Mutational analysis of a nanobody designed against a RelE/ParE family toxin

The target was a type II toxin-antitoxin system RelE/ParE family toxin from Euryarchaeota.

Target sequence: MSYRVKVHRRVEKFLKTIPKKEKERIKVLILSLENPYEVPHVRVKGEKGVYRARVGKYRILYSVFEEEGLVLVLKVDKRERVYG

Starting nanobody (numbered sequentially, not by an antibody scheme): EVQLVESGGGLVRAGGSLRLSCAASLRSPTLRPDVMGWFRQDPGKEREFVAAIDWSDGVTSYPDSVKGRFTISKDNARNAVYLQMNNLKPEDTAVYYCAVLVYIDESGTMELYWGQGTQVTVSS

Predicted starting complex, target first:
């Protein structure tokens, strides 16, 4: 069960701003998203077909479009730590 | 359009070596690799990450199961990657797939492409 994977340009822009080791780990996760349900993930509540995966301090948001056989990687951001 | 051509698979005895190759055919000058790598899969099992190399800075990544035995390298001029597999074990038996994340235009949008796979069989 394999999906086409597309990565939104904002993801590429964000990856340029983070350390090389963490960027590489995120890219490895993206390569794995051809099988999006085999990647450790949580479902985003209230959003059909939207999932979130985690790599260290970073969250990767992606949508799975079943009819199209497509995964769209929408955004990567860093978890905010308040008071820490 | 991107096509991946894999080669180098085959039958080898445990303890032996194989070298896999994967060349990306990029039909437009705006297409360029961002990261390339290898995955493997046995029938009925989940696909497993094996190795990746970042196209710009050459940073490599491996899981513990192959670290120290497998080495990924690249040839920028050929848009190709190679996987040197040493000290092969029966557990390394699988179909090995090449993958590439490719910039598809100047905006930074990328797409993932996969090869058809090459069989590696390691006999006891």
């Amino acid at each position: 069960m394999s999906y086409r994977v597309k990565v939104h340009r904002r993801v590429e822009k964000f990856l340029k701003t983070i350390p090389k080791k963490e960027k590489e780990r995120i890219k490895v996760l993206i390569l794995s998203l051809e099988n999006p349900y085999e990647v450790p993930h949580v479902r985003v509540k209230g959003e059909k077909g939207v999932y979130r995966a985690r790599v260290g301090k970073y969250r990767i948001l992606y949508s799975v479009f079943e009819e199209e056989g497509l995964v769209l990687v929408l955004k990567v951001d860093k978890r905010e730590r308040v008071y820490g | 359009e991107v096509q991946l051509v894999e080669s180098g698979g085959g039958l080898v005895r445990a303890g032996g070596s194989l070298r896999l190759s994967c060349a990306a055919s990029l039909r437009s000058p705006t297409l360029r690799p961002d990261v390339m790598g290898w995955f493997r899969q046995d029938p009925g099992k989940e696909r497993e990450f094996v190795a990746a190399i970042d196209w710009s800075d050459g940073v490599t990544s491996y899981p513990d199961s192959v670290k120290g035995r497998f080495t990924i390298s690249k040839d920028n001029a050929r848009n190709a990657v190679y996987l040197q597999m040493n000290n092969l074990k029966p557990e390394d038996t699988a179909v090995y797939y090449c993958a590439v994340l490719v910039y598809i235009d100047e905006s930074g949008t990328m797409e993932l492409y996969w090869g058809q796979g090459t069989q590696v069989t390691v006999s006891s």

All structures and effects on binding were computational judgments of a predicted interface, and none was measured.

The V35F variant was predicted to gain affinity over the starting design. In CDR1, Val35 had rested against Lys27 and Leu31 on a helical face of the target. Phenylalanine kept those contacts and extended to target Glu24 and Val28, while binder Leu101 gained contact with target Leu31. The larger ring probably covered this partly hydrophobic surface more completely. This variant became the parent.

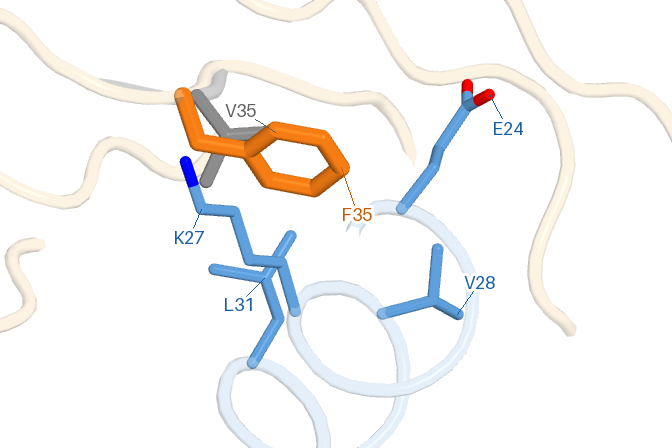
V35F with target Glu24, Lys27, Val28 and Leu31, showing the old side chain in gray, the new one in orange and target residues in blue. These views use one predicted model apiece and draw its polar contacts as dashes; some don't hold up in repeat predictions, and the text doesn't count them.

Grafting A52P/T60V onto the parent greatly loosened its predicted grip. Both CDR2 residues had been marginal to the interface, Ala52 near target Glu24 and Val28, and Thr60 near Glu24. The variant could not be placed reliably on the target. Proline may have distorted the binder backbone, but neither mutation was tested alone.

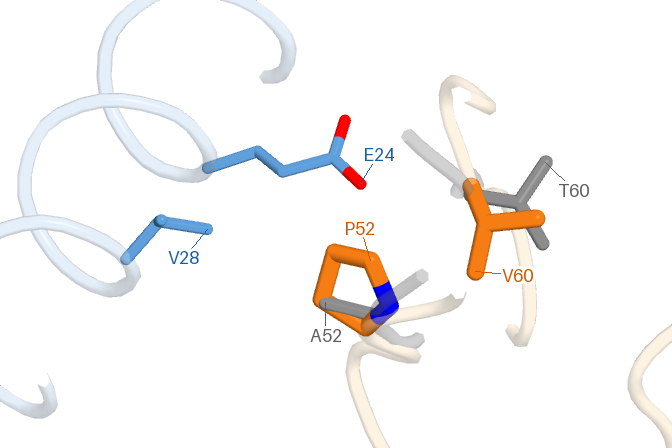
A52P/T60V with target Glu24 and Val28.

The Y103Q/L112I variant's computed affinity decreased sharply. In the parent's CDR3, Tyr103 hydrogen-bonded to target Glu12, while Leu112 made a backbone hydrogen bond to target Val5 and lay against Val5 and Leu31. No dependable complex emerged, so the effect of removing the aromatic ring could not be separated from that of introducing a β-branched side chain.

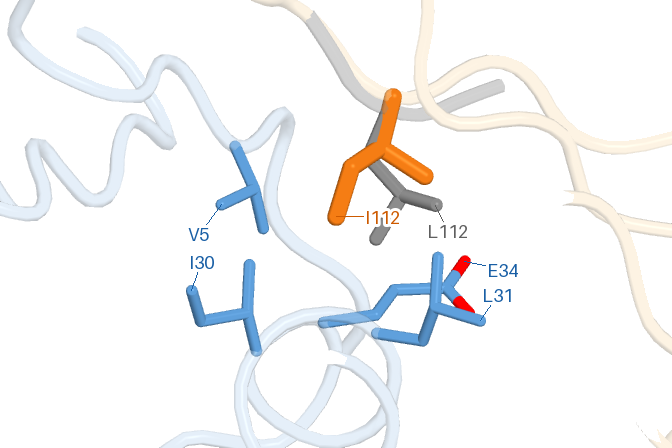
L112I with target Val5, Ile30, Leu31 and Glu34.

With M110L in place, the binder was expected to bind much more weakly. Like methionine, leucine at this CDR3 position made a backbone hydrogen bond to Val7 in the target strand and touched both Val7 and Glu12. The contacts therefore did not explain the loss.

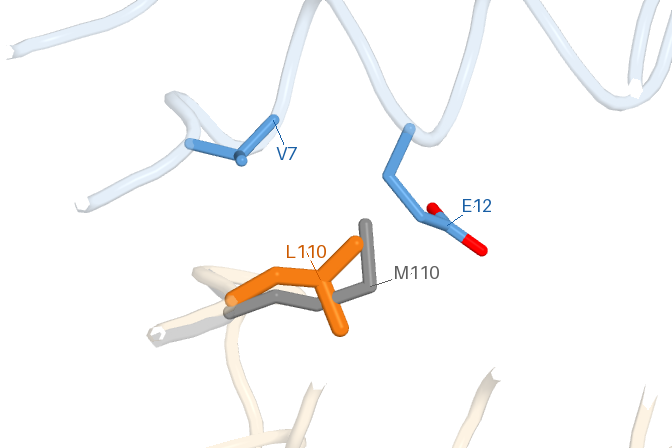
M110L with target Val7 and Glu12.

The next pair, F35L/Y103K, worsened predicted binding. Leu35 retained target Lys27 and Leu31 but no longer reached Glu24 or Val28, and binder Leu101 lost contact with target Leu31. Lys103 replaced the tyrosine's hydrogen bond to target Glu12 with a salt bridge, although it also approached the positively charged target Lys16. Reduced coverage of the helix was a plausible cause, though not isolated here.

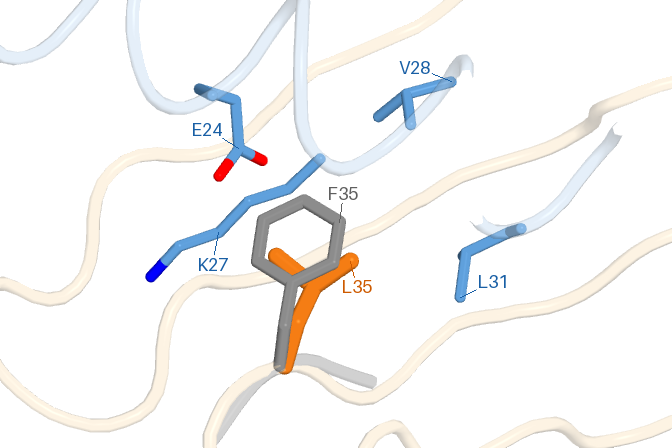
F35L, from the F35L/Y103K variant, with target Glu24, Lys27, Val28 and Leu31.

The A52E variant was predicted to lose much of the parent's affinity. Ala52 had only grazed target Glu24 and Val28, and the variant gave no trustworthy binding geometry. Glutamate would bring bulk and negative charge toward an acidic residue and a hydrophobic one, suggesting that a small, neutral side chain suited this position better.

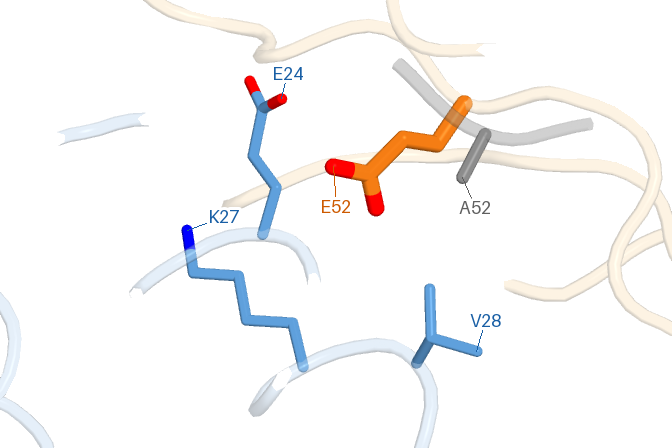
A52E with target Glu24, Lys27 and Val28.

Introducing F35L alone greatly weakened the parent's modelled hold on the target. Without the ring that had spanned target Glu24, Lys27, Val28 and Leu31, the binder's placement became uncertain. This supported the value of phenylalanine and suggested that Y103K had softened the loss in the earlier double variant.

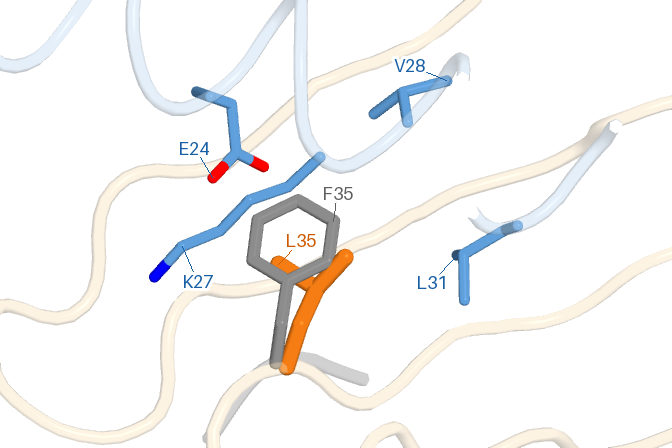
F35L as a single mutation, with target Glu24, Lys27, Val28 and Leu31.

The E111F variant's predicted affinity decreased. In CDR3, Glu111 had lain alongside Lys6 of the target strand and formed a salt bridge with it. Phenylalanine preserved the contact but not the charge pairing, which probably accounted for the decline. A new contact between binder Asp57 and target Lys20 did not compensate.

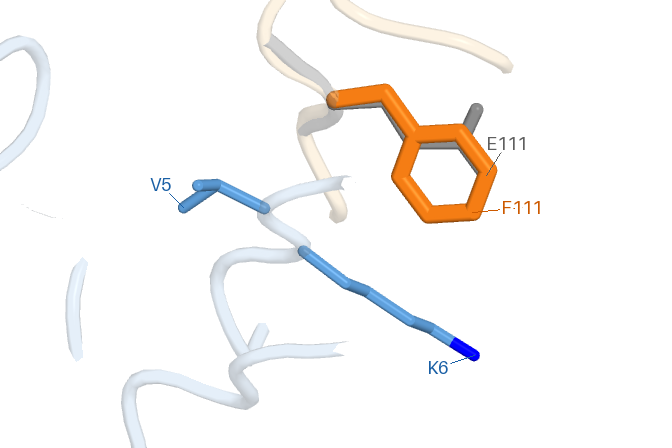
E111F with target Val5 and Lys6.

With V59I/L112P, the binder was expected to bind far worse. Pro112 still touched target Val5 but lost the backbone hydrogen bond to it and the contact with target Leu31. Binder Leu101 also parted from target Ile30. In CDR2, Ile59 made fuller contact with target Lys20 than valine had. Because proline lacks an amide hydrogen, disrupted pairing with the target strand was a likely explanation, although the mutations were not separated.

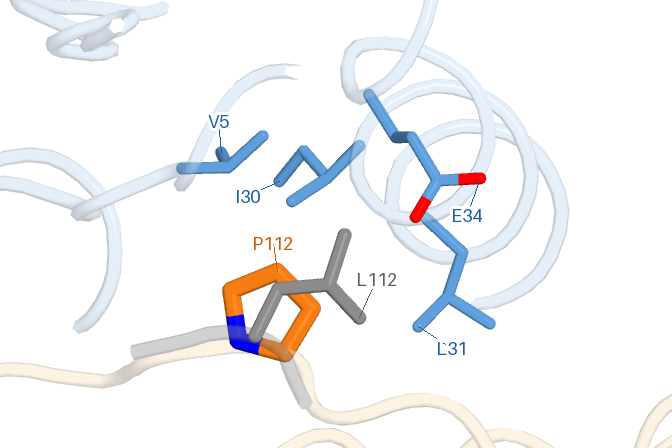
L112P with target Val5, Ile30, Leu31 and Glu34.

The single mutation T109I markedly worsened computed binding. Thr109 in CDR3 had only skirted target Val7 and Arg9, and isoleucine remained similarly peripheral while also brushing Lys6. Elsewhere, binder Ser61 lost contact with target Glu24. These small changes did not account for so large an effect.

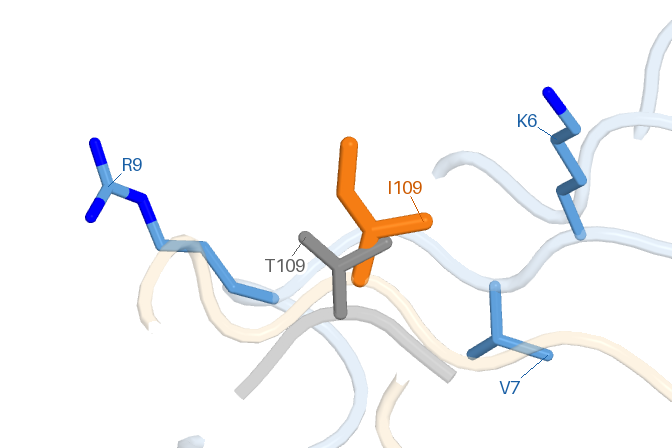
T109I with target Lys6, Val7 and Arg9.

The Y103N variant was predicted to lose affinity. Tyrosine had both rested against target Glu12 and hydrogen-bonded to it, whereas asparagine scarcely reached it. Although asparagine can donate hydrogen bonds, it was apparently too short to do so here.

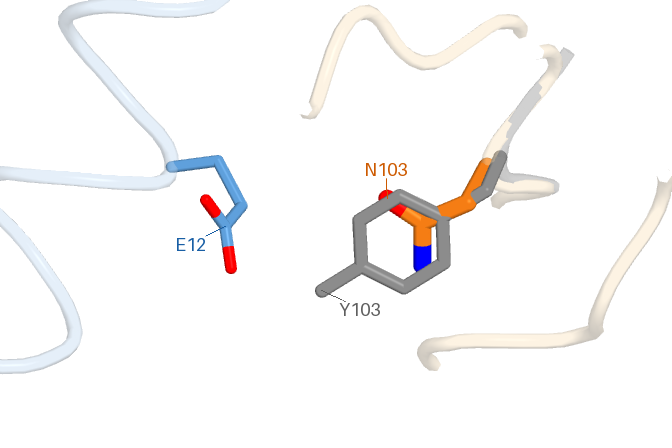
Y103N with target Glu12.

Grafting V59T/Y103R onto the parent tightened its predicted grip. Arg103 formed a salt bridge with target Glu12, despite lying near the like-charged target Lys16. Thr59 settled against target Glu24, which valine had hardly reached, and binder Ser107 gained contact with target Arg9. A long cationic side chain and a small polar one plausibly suited their acidic neighbors, but neither could be credited alone. Both were carried into the new parent.

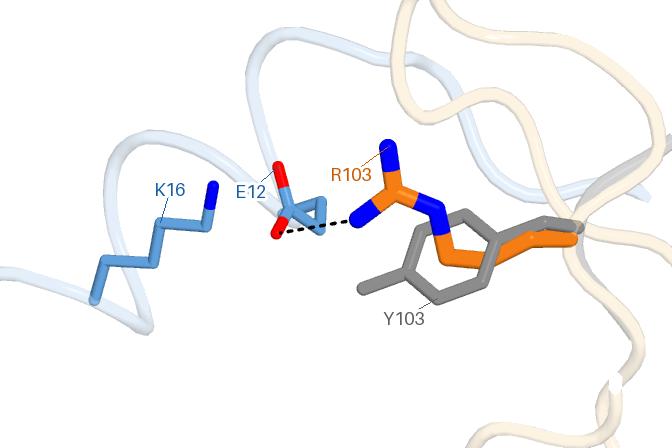
Y103R with target Glu12 and Lys16.

The F35Y/S61V variant's modelled affinity fell steeply. Tyr35 gained a hydrogen bond to target Glu24 but gave up contact with Val28, and the salt bridge from binder Asp54 to target Lys27 disappeared. In CDR2, Val61 pressed against target Glu24, which serine had only grazed. The added hydroxyl may have drawn the ring off its hydrophobic partner, or valine may have been a poor neighbor for the carboxylate.

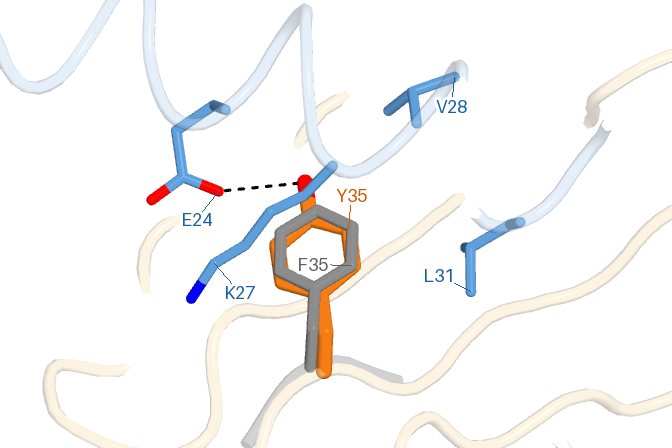
F35Y with target Glu24, Lys27, Val28 and Leu31.

With L101D/L112I in place, binding was expected to be much weaker. Leu101 in CDR3 had covered target Ile30 and Leu31, and Leu112 had contacted target Val5 and Leu31. No reliable complex was obtained. Burying aspartate against this hydrophobic patch would probably be costly, but L112I had now appeared in two severely weakened models and may also have contributed.

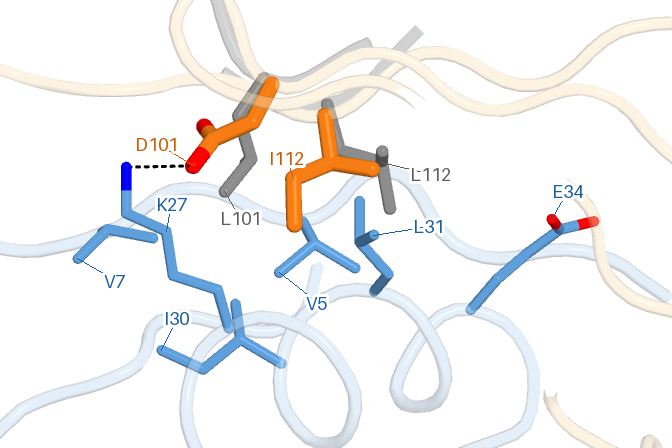
L101D/L112I with target Val5, Val7, Lys27, Ile30, Leu31 and Glu34.

The combination D34N/S107E improved predicted binding. In CDR1, Asn34 exchanged the aspartate's salt bridge with target Lys27 for hydrogen bonds to both Lys27 and Glu12. An amide can donate and accept hydrogen bonds, which may suit a site between opposite charges. In CDR3, Glu107 kept the serine's contact with target Arg9, adding a complementary charge without forming a salt bridge. The pair became part of the parent, even though binder Arg103 lost its salt bridge to target Glu12 and binder Met110 lost contact with the same residue.

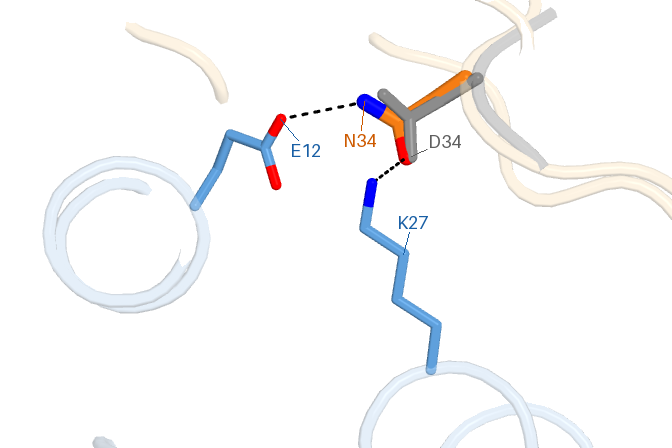
D34N with target Glu12 and Lys27.

The F35D/D54H variant was predicted to suffer a large loss of affinity. It replaced the ring covering target Val28 and Leu31 with a short acid near target Glu24, and removed the CDR2 carboxylate that had formed salt bridges with target Lys23 and Lys27. Either change could have been damaging, and the modelled complex was too uncertain to distinguish them.

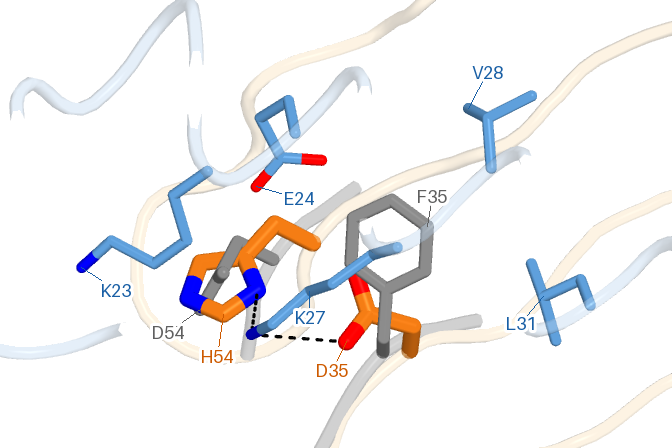
F35D/D54H with target Lys23, Glu24, Lys27, Val28 and Leu31.

Adding M110L/L112A to the parent strengthened its computed grip. Leu110 and Ala112 preserved the backbone hydrogen bonds to target Val7 and Val5, respectively. Alanine gave up the leucine's packing against target Val5 and Leu31, but binder Phe39, Ala99 and Leu101 gained contacts with target Val28, Leu31 and Lys27, respectively. Binder Glu46 also no longer lay close to the like-charged target Glu38. Since M110L alone had fared poorly in an earlier parent, the smaller residue at 112 may have let the surfaces settle together, although the intervening mutations could also have mattered. This variant became the parent.

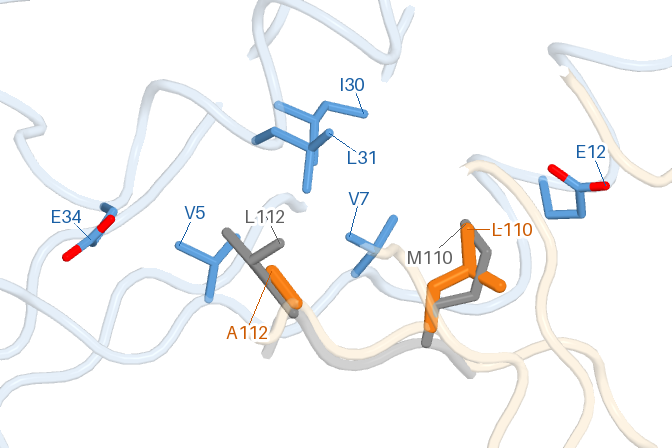
M110L/L112A with target Val5, Val7, Glu12, Ile30, Leu31 and Glu34.

The S56E/L110N variant's predicted affinity was roughly maintained. Ser56 in CDR2 had only brushed target Lys23, and glutamate found no stable partner. Asn110 kept the backbone bond and contact with target Val7 and added a hydrogen bond to target Glu12, with which binder Arg103 regained its salt bridge. However, binder Asn34 lost its bond to Glu12, and binder Leu101 left target Ile30 and Leu31. Gains and losses appeared to cancel, and the parent was retained.

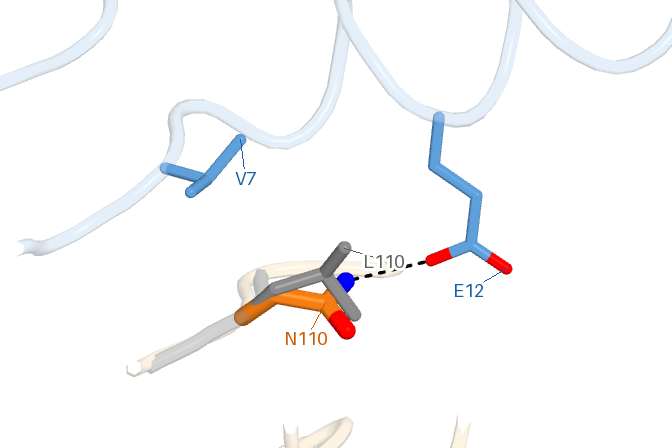
L110N with target Val7 and Glu12.

The best design overall carried D34N/V35F/V59T/Y103R/S107E/M110L/L112A. It had a confidently modelled interface and was predicted to bind far better than the starting nanobody.

Final sequence: EVQLVESGGGLVRAGGSLRLSCAASLRSPTLRPNFMGWFRQDPGKEREFVAAIDWSDGTTSYPDSVKGRFTISKDNARNAVYLQMNNLKPEDTAVYYCAVLVRIDEEGTLEAYWGQGTQVTVSS

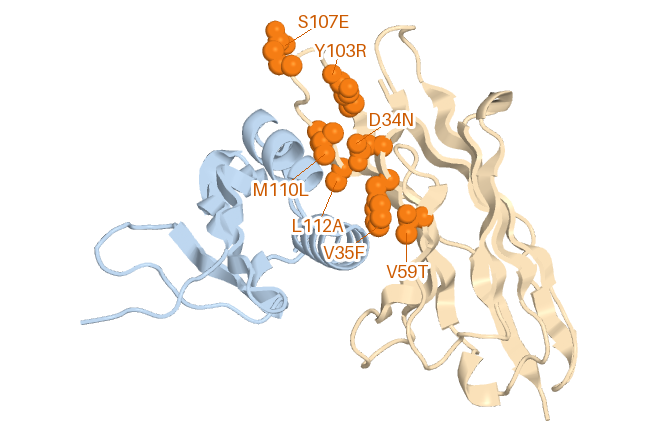
The final complex, with the target in pale blue, the binder in pale orange and side chains that differ from the start as orange spheres.

Taken together, the predictions favored hydrophobic coverage of the target helix around Val28, Ile30 and Leu31. Binder Phe35 was central, accompanied by Phe39, Phe49, Ala99, Leu101 and Trp114. Valine and leucine at position 35 were inferior, as were paired variants carrying tyrosine or aspartate. Around this core, the preferred design met target charges with polar partners: binder Asp54 with target Lys23 and Lys27, Asn34 between target Glu12 and Lys27, Thr59 beside target Glu24, Arg47 with target Glu34, and Glu107 and Glu111 beside target Arg9 and Lys6. Binder position 103 fared best with a long hydrogen-bond donor such as arginine, although its salt bridge did not persist.

Along the target strand, the predictions favored backbone hydrogen bonds from binder positions 110 and 112 to target Val7 and Val5, with leucine at 110 succeeding only in a design that also had alanine at 112. They argued against glutamate at 52, asparagine at 103, isoleucine at 109 and phenylalanine at 111. On the weaker evidence of paired mutations, they also disfavored proline at 52 or 112, isoleucine at 112, an acid at 101 and removal of the acid at 54.